Mutations in a minibinder against a Tieghemiomyces parasiticus protein S-acyltransferase

The target was a protein S-acyltransferase from Tieghemiomyces parasiticus, possibly a single domain of it. The site was mostly helical, with hydrophobic and aromatic side chains flanked by charged and polar ones, several of them in loops. The binder had 87 residues.

Target sequence: MTATAAAQLGHSQETLFAFYVAILGNDHVSLRALLIHPGQQRLVDSPIIRDRNGGFNALMLATSLGHLECIDHLITAGADVNYRVDGRTPLHWAIRNVCGLLRLLTDPRVILDAVDDSGHTALQRARGEKDLRASAEMIEAEAARRQRRLARARPLRLIA

Starting binder sequence: DDDDDDDDDDLENRFAIIRLMAELVRIARNHDISDPAARRRIRSIVRKILRFSKDRKHVRRMVKRLAVFFFGNSEKVERFIDDIFDD

Backbone model:
Amino acid sequence: MTATAAAQLGHSQETLFAFYVAILGNDHVSLRALLIHPGQQRLVDSPIIRDRNGGFNALMLATSLGHLECIDHLITAGADVNYRVDGRTPLHWAIRNVCGLLRLLTDPRVILDAVDDSGHTALQRARGEKDLRASAEMIEAEAARRQRRLARARPLRLIA
Amino acid sequence: DDDDDDDDDDLENRFAIIRLMAELVRIARNHDISDPAARRRIRSIVRKILRFSKDRKHVRRMVKRLAVFFFGNSEKVERFIDDIFDD
């Protein structure tokens, strides 16, 4: 391993920790400053924490905390809204915070029926817990909205 | 999914730890390491985290990284971490 490759690995861990701290503290100004740097922006989807129960990346953390400006900066920096860490997507993490969930659901790229490693969608996970009923209803409403949009678009395109 | 087949409890524990870590960051940003009230609050929060996490070494490592990030790498910070974790 070259000295440059070793320095890049050390820099990566420091950058991931800086993402972690900024998002935990809802310090979206510092997060944006980190994400403007091209070398640091490349780490936007990288897992920042791994423990015995799995891991998560910056977007998953920000959505679980409902830190909206952090979510916006991550998405603007190119975060994959469907990125998988240990079988889960940001939507799976977002069911625990309706603010973060709402923000994710406004992005039409979010896959609503992605399954985790146990075969469960985020909706199925939300339905399995009484306290997450609002999250389940939000996902159901977005799915219905997408169906209505698809049905409306097909007739209009043919006429136009 | 080794020995514990209750995925919802595991996720709830992880979310609880995330919220507690966020609280640690808020305290560390707004207080000096010399503040006795901040030290007591940090100690209390770490003990709560340890009730949700079985990996004491990992928690110690993360809390120390936070302390160094906000307060610098000093013997005072090292002793504080040792105090919290009874090491």

All structures were modelled, and whether a mutation strengthened, weakened or maintained binding was decided by computation, not measurement.

The binder met the target with its first and third helices. In the first, I18 lay against target F56, L61, L65 and W93, while M21, A22 and V25 gathered around target L24. In the third, M62, R65, L66 and F69 surrounded target F17. Each trial was made on the running best and compared with it, beginning with this design.

Trial 1 made D10L/E12D/R29Y, and predicted affinity was much lower. Binder R29 had formed a salt bridge with target D27 and a hydrogen bond to the backbone of target G25. The uncharged tyrosine made neither and rested against target R50 in a shifted pose, which also lacked the salt bridge from binder D8 to target R125. Binder D10 and E12 had only grazed the target, so losing the arginine was the likeliest cause.

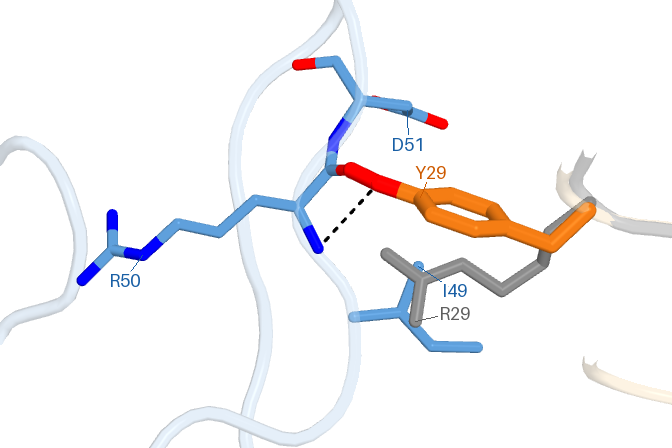
R29Y near target I49, R50 and D51, with the old binder laid onto the new pose, the old side chain gray, the new one orange and target residues blue. Dashes in these pictures mark polar contacts in a single prediction; only those that persist from model to model count as bonds in the text.

In trial 2, D10A/F15K/R65K was predicted to impair binding severely. The variant could not be placed reliably, so its contacts were unknown. Binder F15 had lain against target S64 and R96, where a lysine might meet charge repulsion. At binder position 65, lysine kept the charge but lacked the flat guanidinium group that can suit an aromatic neighbour such as target F17.

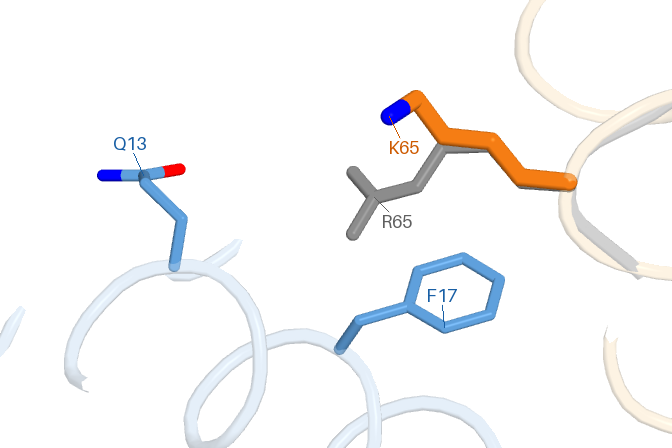
R65K with target Q13 and F17, the variant laid onto the earlier design's pose.

L11G/A22Y, in trial 3, gave far weaker predicted binding. Glycine gave up most of binder L11's contact with target R88, and it also tends to destabilize helices. The tyrosine reached beyond target L24 to L65 and H67, but any benefit from that wider contact fell short.

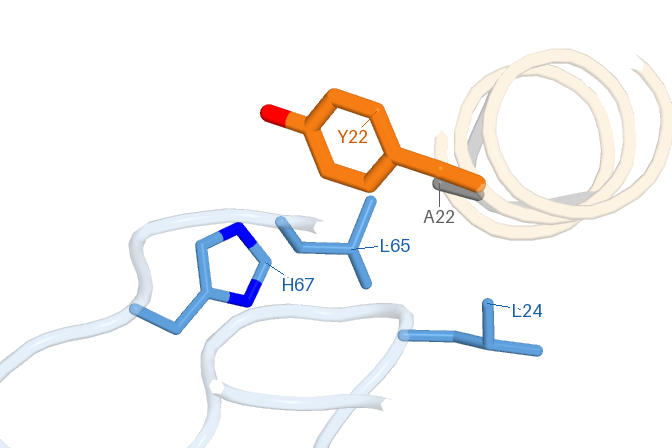
A22Y with target L24, L65 and H67.

Trial 4 introduced D10N/E12A/F15P and was predicted to diminish binding sharply. Binder N10 gained a hydrogen bond to target N53, and A12 remained marginal. Proline kept binder F15's contact with target R96 but not with S64. Since proline cannot donate a backbone hydrogen bond, strain in the first helix was a plausible explanation.

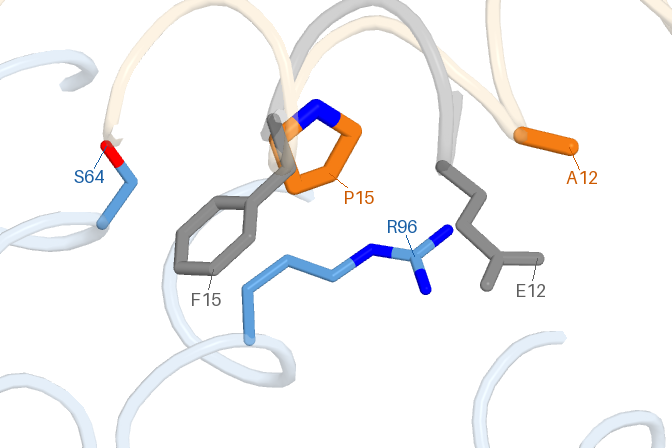
F15P and E12A with target S64 and R96.

With E12Y/V25A in trial 5, predicted affinity was again far lower. Binder position 12 still only brushed target R96, and A25 still touched target L24. The smaller alanine may have covered that leucine less well, but the contacts did not clearly explain so large a drop.

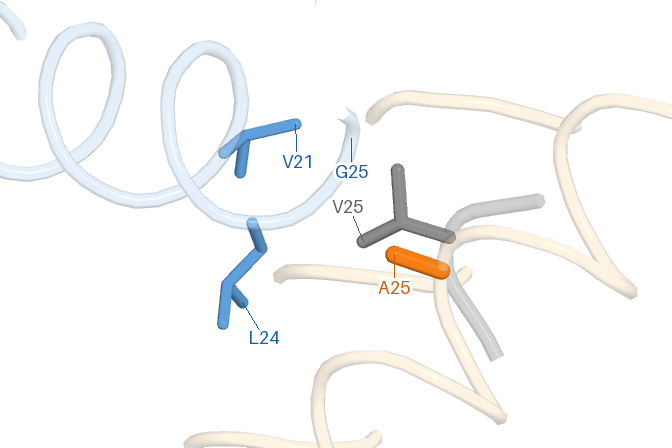
V25A with target V21, L24 and G25.

Trial 6, F15S/V25T/M62Q, left predicted binding about the same, and the running best was kept. Binder S15 retained contact with target R96, and T25, similar in shape to valine, stayed on target L24. Binder Q62 largely withdrew from target F17, Y20 and I49. Meanwhile binder R14 traded its hydrogen bond to target N53 for a salt bridge with target D51, perhaps compensating. The ring at binder position 15 was apparently dispensable in this combination.

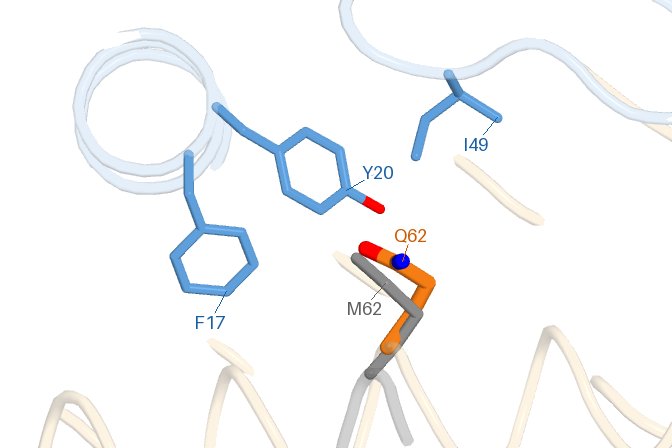
M62Q with target F17, Y20 and I49.

Trial 7 tested D7W/V25L/L66I, and predicted binding was much weaker. Binder D7's salt bridge with target R125 gave way to a tryptophan lying against target R88 and R125. Binder L25 reached target V21 as well as L24, while I66 had little contact with target F17. Binder R14 again paired with target D51, so that bridge was no guarantee of a good result. Losing the charge pair at binder position 7 may have mattered, but no mutation was isolated.

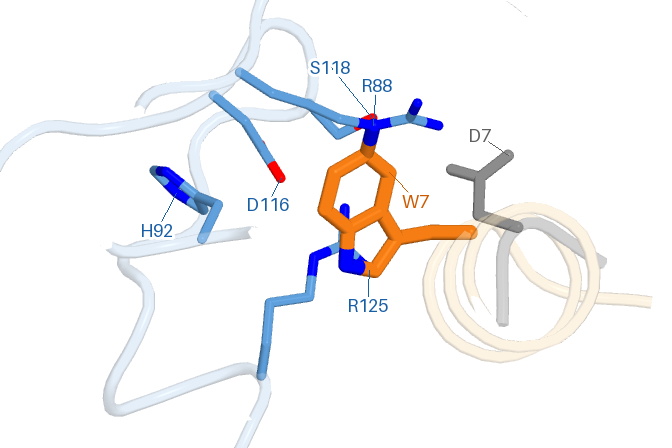
D7W with target R88, H92, D116, S118 and R125.

For I18V/R65S in trial 8, predicted affinity was much lower, and no dependable arrangement of the complex emerged. Valine removed a carbon from binder I18, which had sat among target F56, L61, L65 and W93. Serine removed most of the side chain that binder R65 had laid against target F17. Either could have left a hydrophobic surface poorly covered.

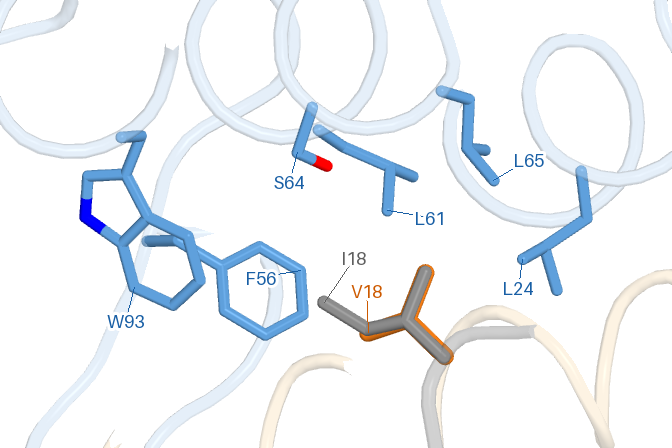
I18V with target L24, F56, L61, S64, L65 and W93, the variant laid onto the earlier design's pose.

Trial 9 made M21Q/L66V, with essentially unchanged predicted affinity, and was not carried forward. Binder M21 had touched target Y20 and L24; glutamine stayed against the leucine and hydrogen-bonded to the tyrosine. The shorter V66 hardly reached target F17, and binder M62 also lost contact with that ring. New polar interactions, including binder R14 with target D51, may have balanced the lost packing.

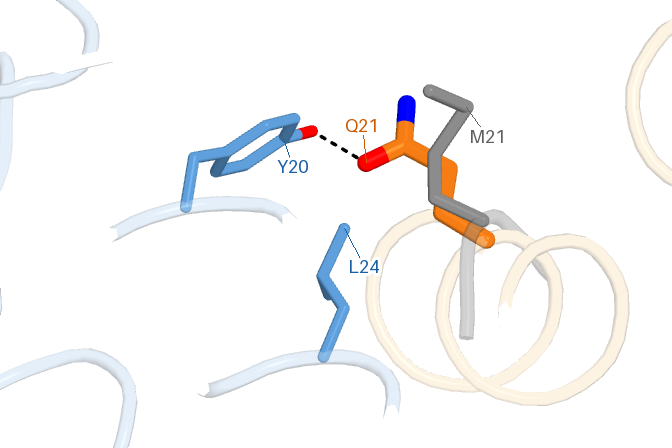
M21Q with target Y20 and L24.

In trial 10, A22F/R65W/F69M was predicted to impair binding greatly. The model was too uncertain for its contacts to be read. The mutations put a large ring where binder A22 had met target L24, and altered both binder R65 and F69 beside target F17. Crowding, or loss of the fit around that ring, could have been responsible.

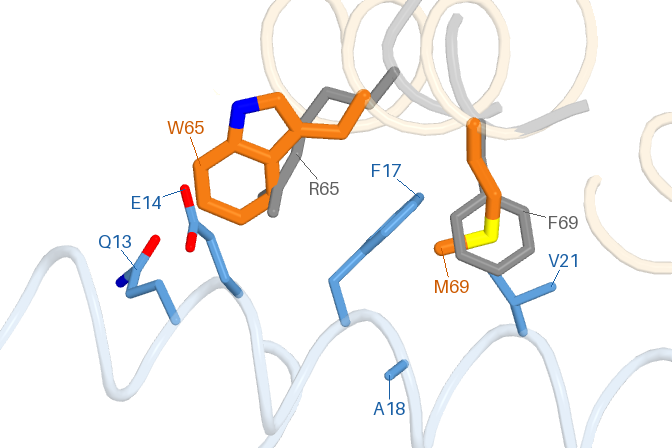
R65W and F69M with target Q13, E14, F17, A18 and V21.

R14I/A22F/R65A followed in trial 11, with far weaker predicted binding and no trustworthy placement. Binder R14 had hydrogen-bonded to the backbone of target N53 and lain against target W93. An isoleucine side chain cannot make that bond. The variant also repeated the bulky ring at binder position 22 and cut back binder R65, leaving several possible causes.

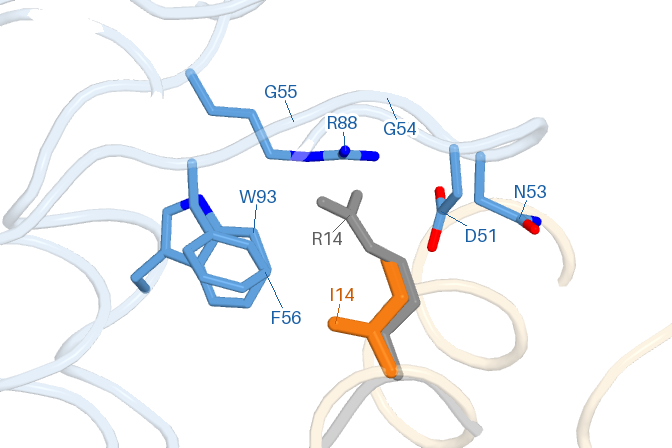
R14I with target D51, N53, G54, G55, F56, R88 and W93, the variant laid onto the earlier design's pose.

Trial 12 combined V25S/R65W, and predicted affinity was much lower. Again the binder's position was unresolved. Serine offered less nonpolar surface to target L24 than valine or the threonine of trial 6. Tryptophan, although aromatic, may not have reproduced the fit of binder R65 against target F17.

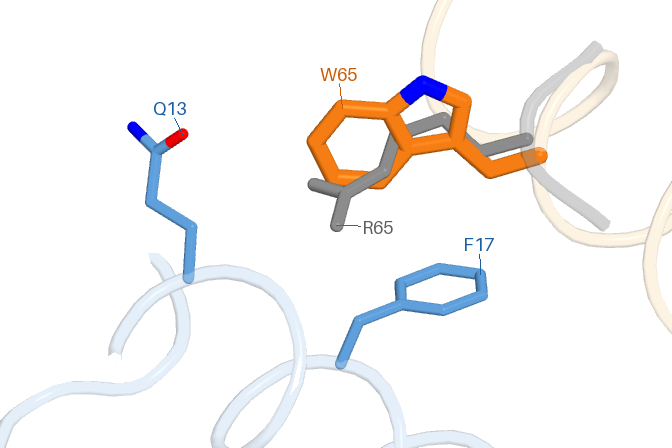
R65W with target Q13 and F17.

H58Y/R65V, in trial 13, was predicted to diminish binding greatly, and it too gave no reliable complex. Binder H58 had been only loosely near target R50 and D51, whereas R65 had lain on target F17. By now lysine, serine, tryptophan, alanine and valine at binder position 65 had all accompanied an uncertain pose. This suggested a need for arginine itself, though it was never mutated alone.

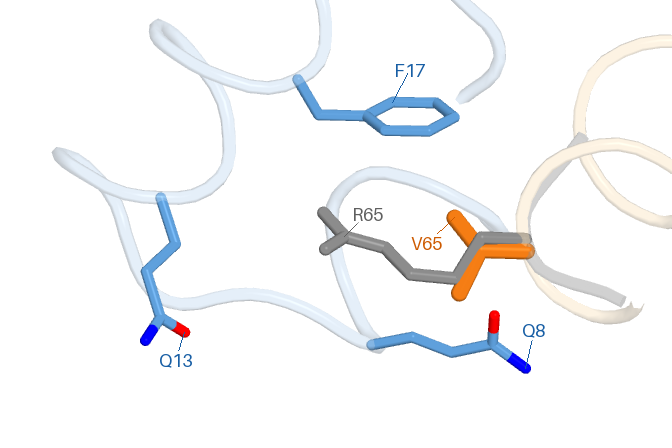
R65V with target Q8, Q13 and F17.

Trial 14 made L11D/H58K, which was predicted to improve binding and became the running best. Binder D11 formed a salt bridge with target R88, which leucine had merely rested against. Binder K58 formed one with target D51, which histidine had scarcely reached. Matching these loop charges seemed to outweigh D11's proximity to the negative target E129 and the loss of contacts from binder D8 to target R125, binder I18 to target F56 and binder M62 to target F17. The separate contributions of the mutations were unknown.

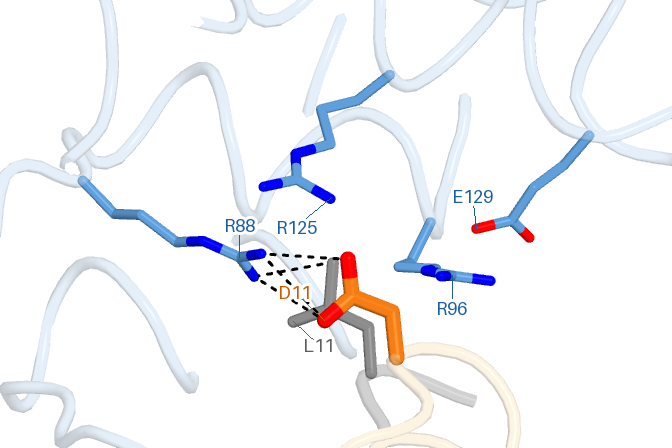
L11D with target R88, R96, R125 and E129.

On that new background, trial 15 added D4E/R14Y/M21L, and predicted binding was far weaker. Binder position 4 stayed clear of the target, and L21 touched target L24 as methionine had. Binder Y14 lay against target F56 and W93 but lost the hydrogen bond to the target N53 backbone. A hydrogen bond that binder R65 made to the target Q13 backbone in the running best also vanished. The aromatic packing apparently did not make up for these polar losses.

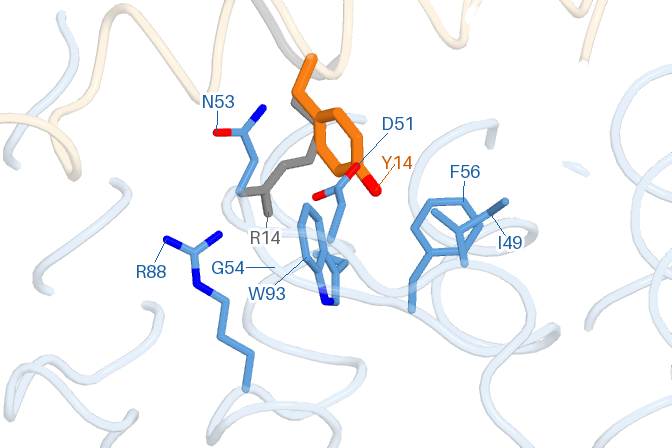
R14Y with target I49, D51, N53, G54, F56, R88 and W93.

With D9Q/R29Q in trial 16, predicted affinity was much lower. Binder D9 had been peripheral, and Q9 made no lasting contact. Binder Q29 lost the salt bridge with target D27 and the hydrogen bond to target G25. The loss came even though binder D8 regained its bridge to target R125. Together with trial 1, this pointed to a need for a long, positive side chain beside target D27.

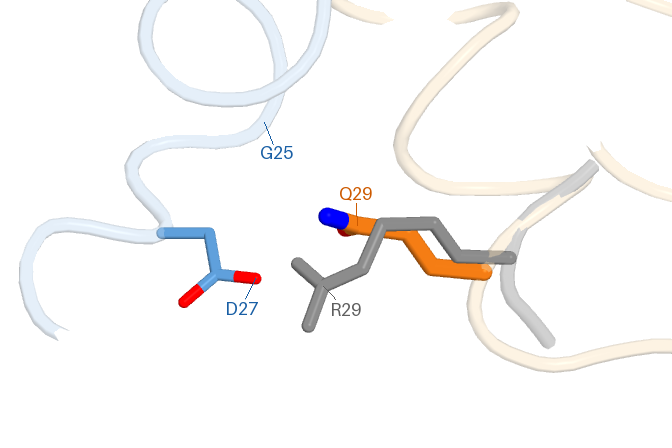
R29Q with target G25 and D27.

Trial 17 introduced A22S/L66I/F69Y, was predicted to boost binding, and became the running best. Binder S22 stayed against target L24, added a hydrogen bond to its backbone and touched target L65. Binder I66 remained on target F17, and Y69 kept an aromatic ring against target F17 and V21. Binder R26 now touched target G25, while R29 lost its hydrogen bond there but kept its bridge to target D27. The small serine's hydrogen bond was a plausible source of the gain, though it was not tested alone, and L66I had also appeared in the unfavorable trial 7.

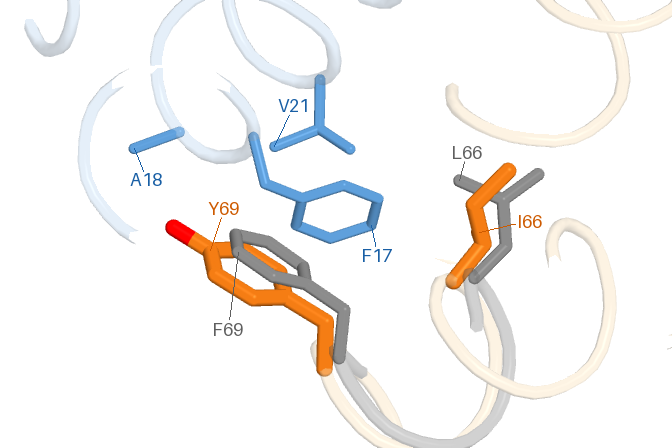
F69Y and L66I with target F17, A18 and V21.

The design from trial 17 was the best overall, carrying L11D/A22S/H58K/L66I/F69Y. Its predicted binding was far stronger than that of the start, and its interface was modelled with confidence.

Final binder sequence: DDDDDDDDDDDENRFAIIRLMSELVRIARNHDISDPAARRRIRSIVRKILRFSKDRKKVRRMVKRIAVYFFGNSEKVERFIDDIFDD

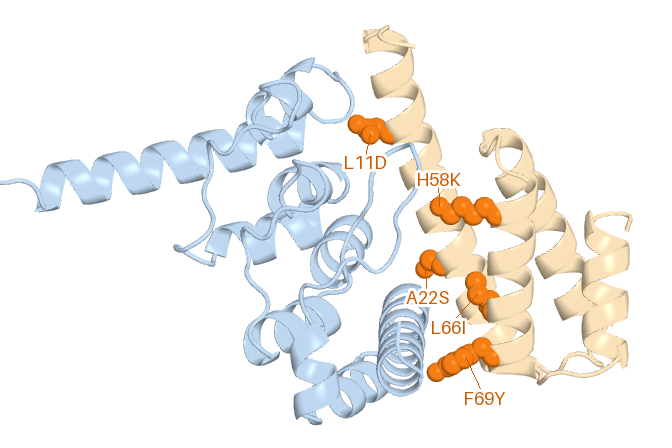
The whole final complex, with the target pale blue, the binder pale orange and side chains that differ from the start as orange spheres.

For this target, the predictions favored hydrophobic packing bordered by matched charges, although every preference was inferred from mutations made in combination. In the binder's first helix, they favored I18 against target L61, L65 and W93, a small residue such as serine at position 22, and a valine-sized one at position 25 beside target L24. In the third, they favored R65, an aliphatic residue at position 66 and an aromatic one at position 69 around target F17. At the edges, they favored binder D11 for target R88, binder K58 for target D51, binder R29 for target D27, and binder R14 for the target N53 backbone and W93. Binder positions 15, 21 and 62 accepted some polar replacements without a predicted gain. The changes to avoid, by these predictions, were replacing binder R14, R29 or R65, putting a large ring at position 22, shrinking positions 18 or 25, and placing glycine or proline in the first helix.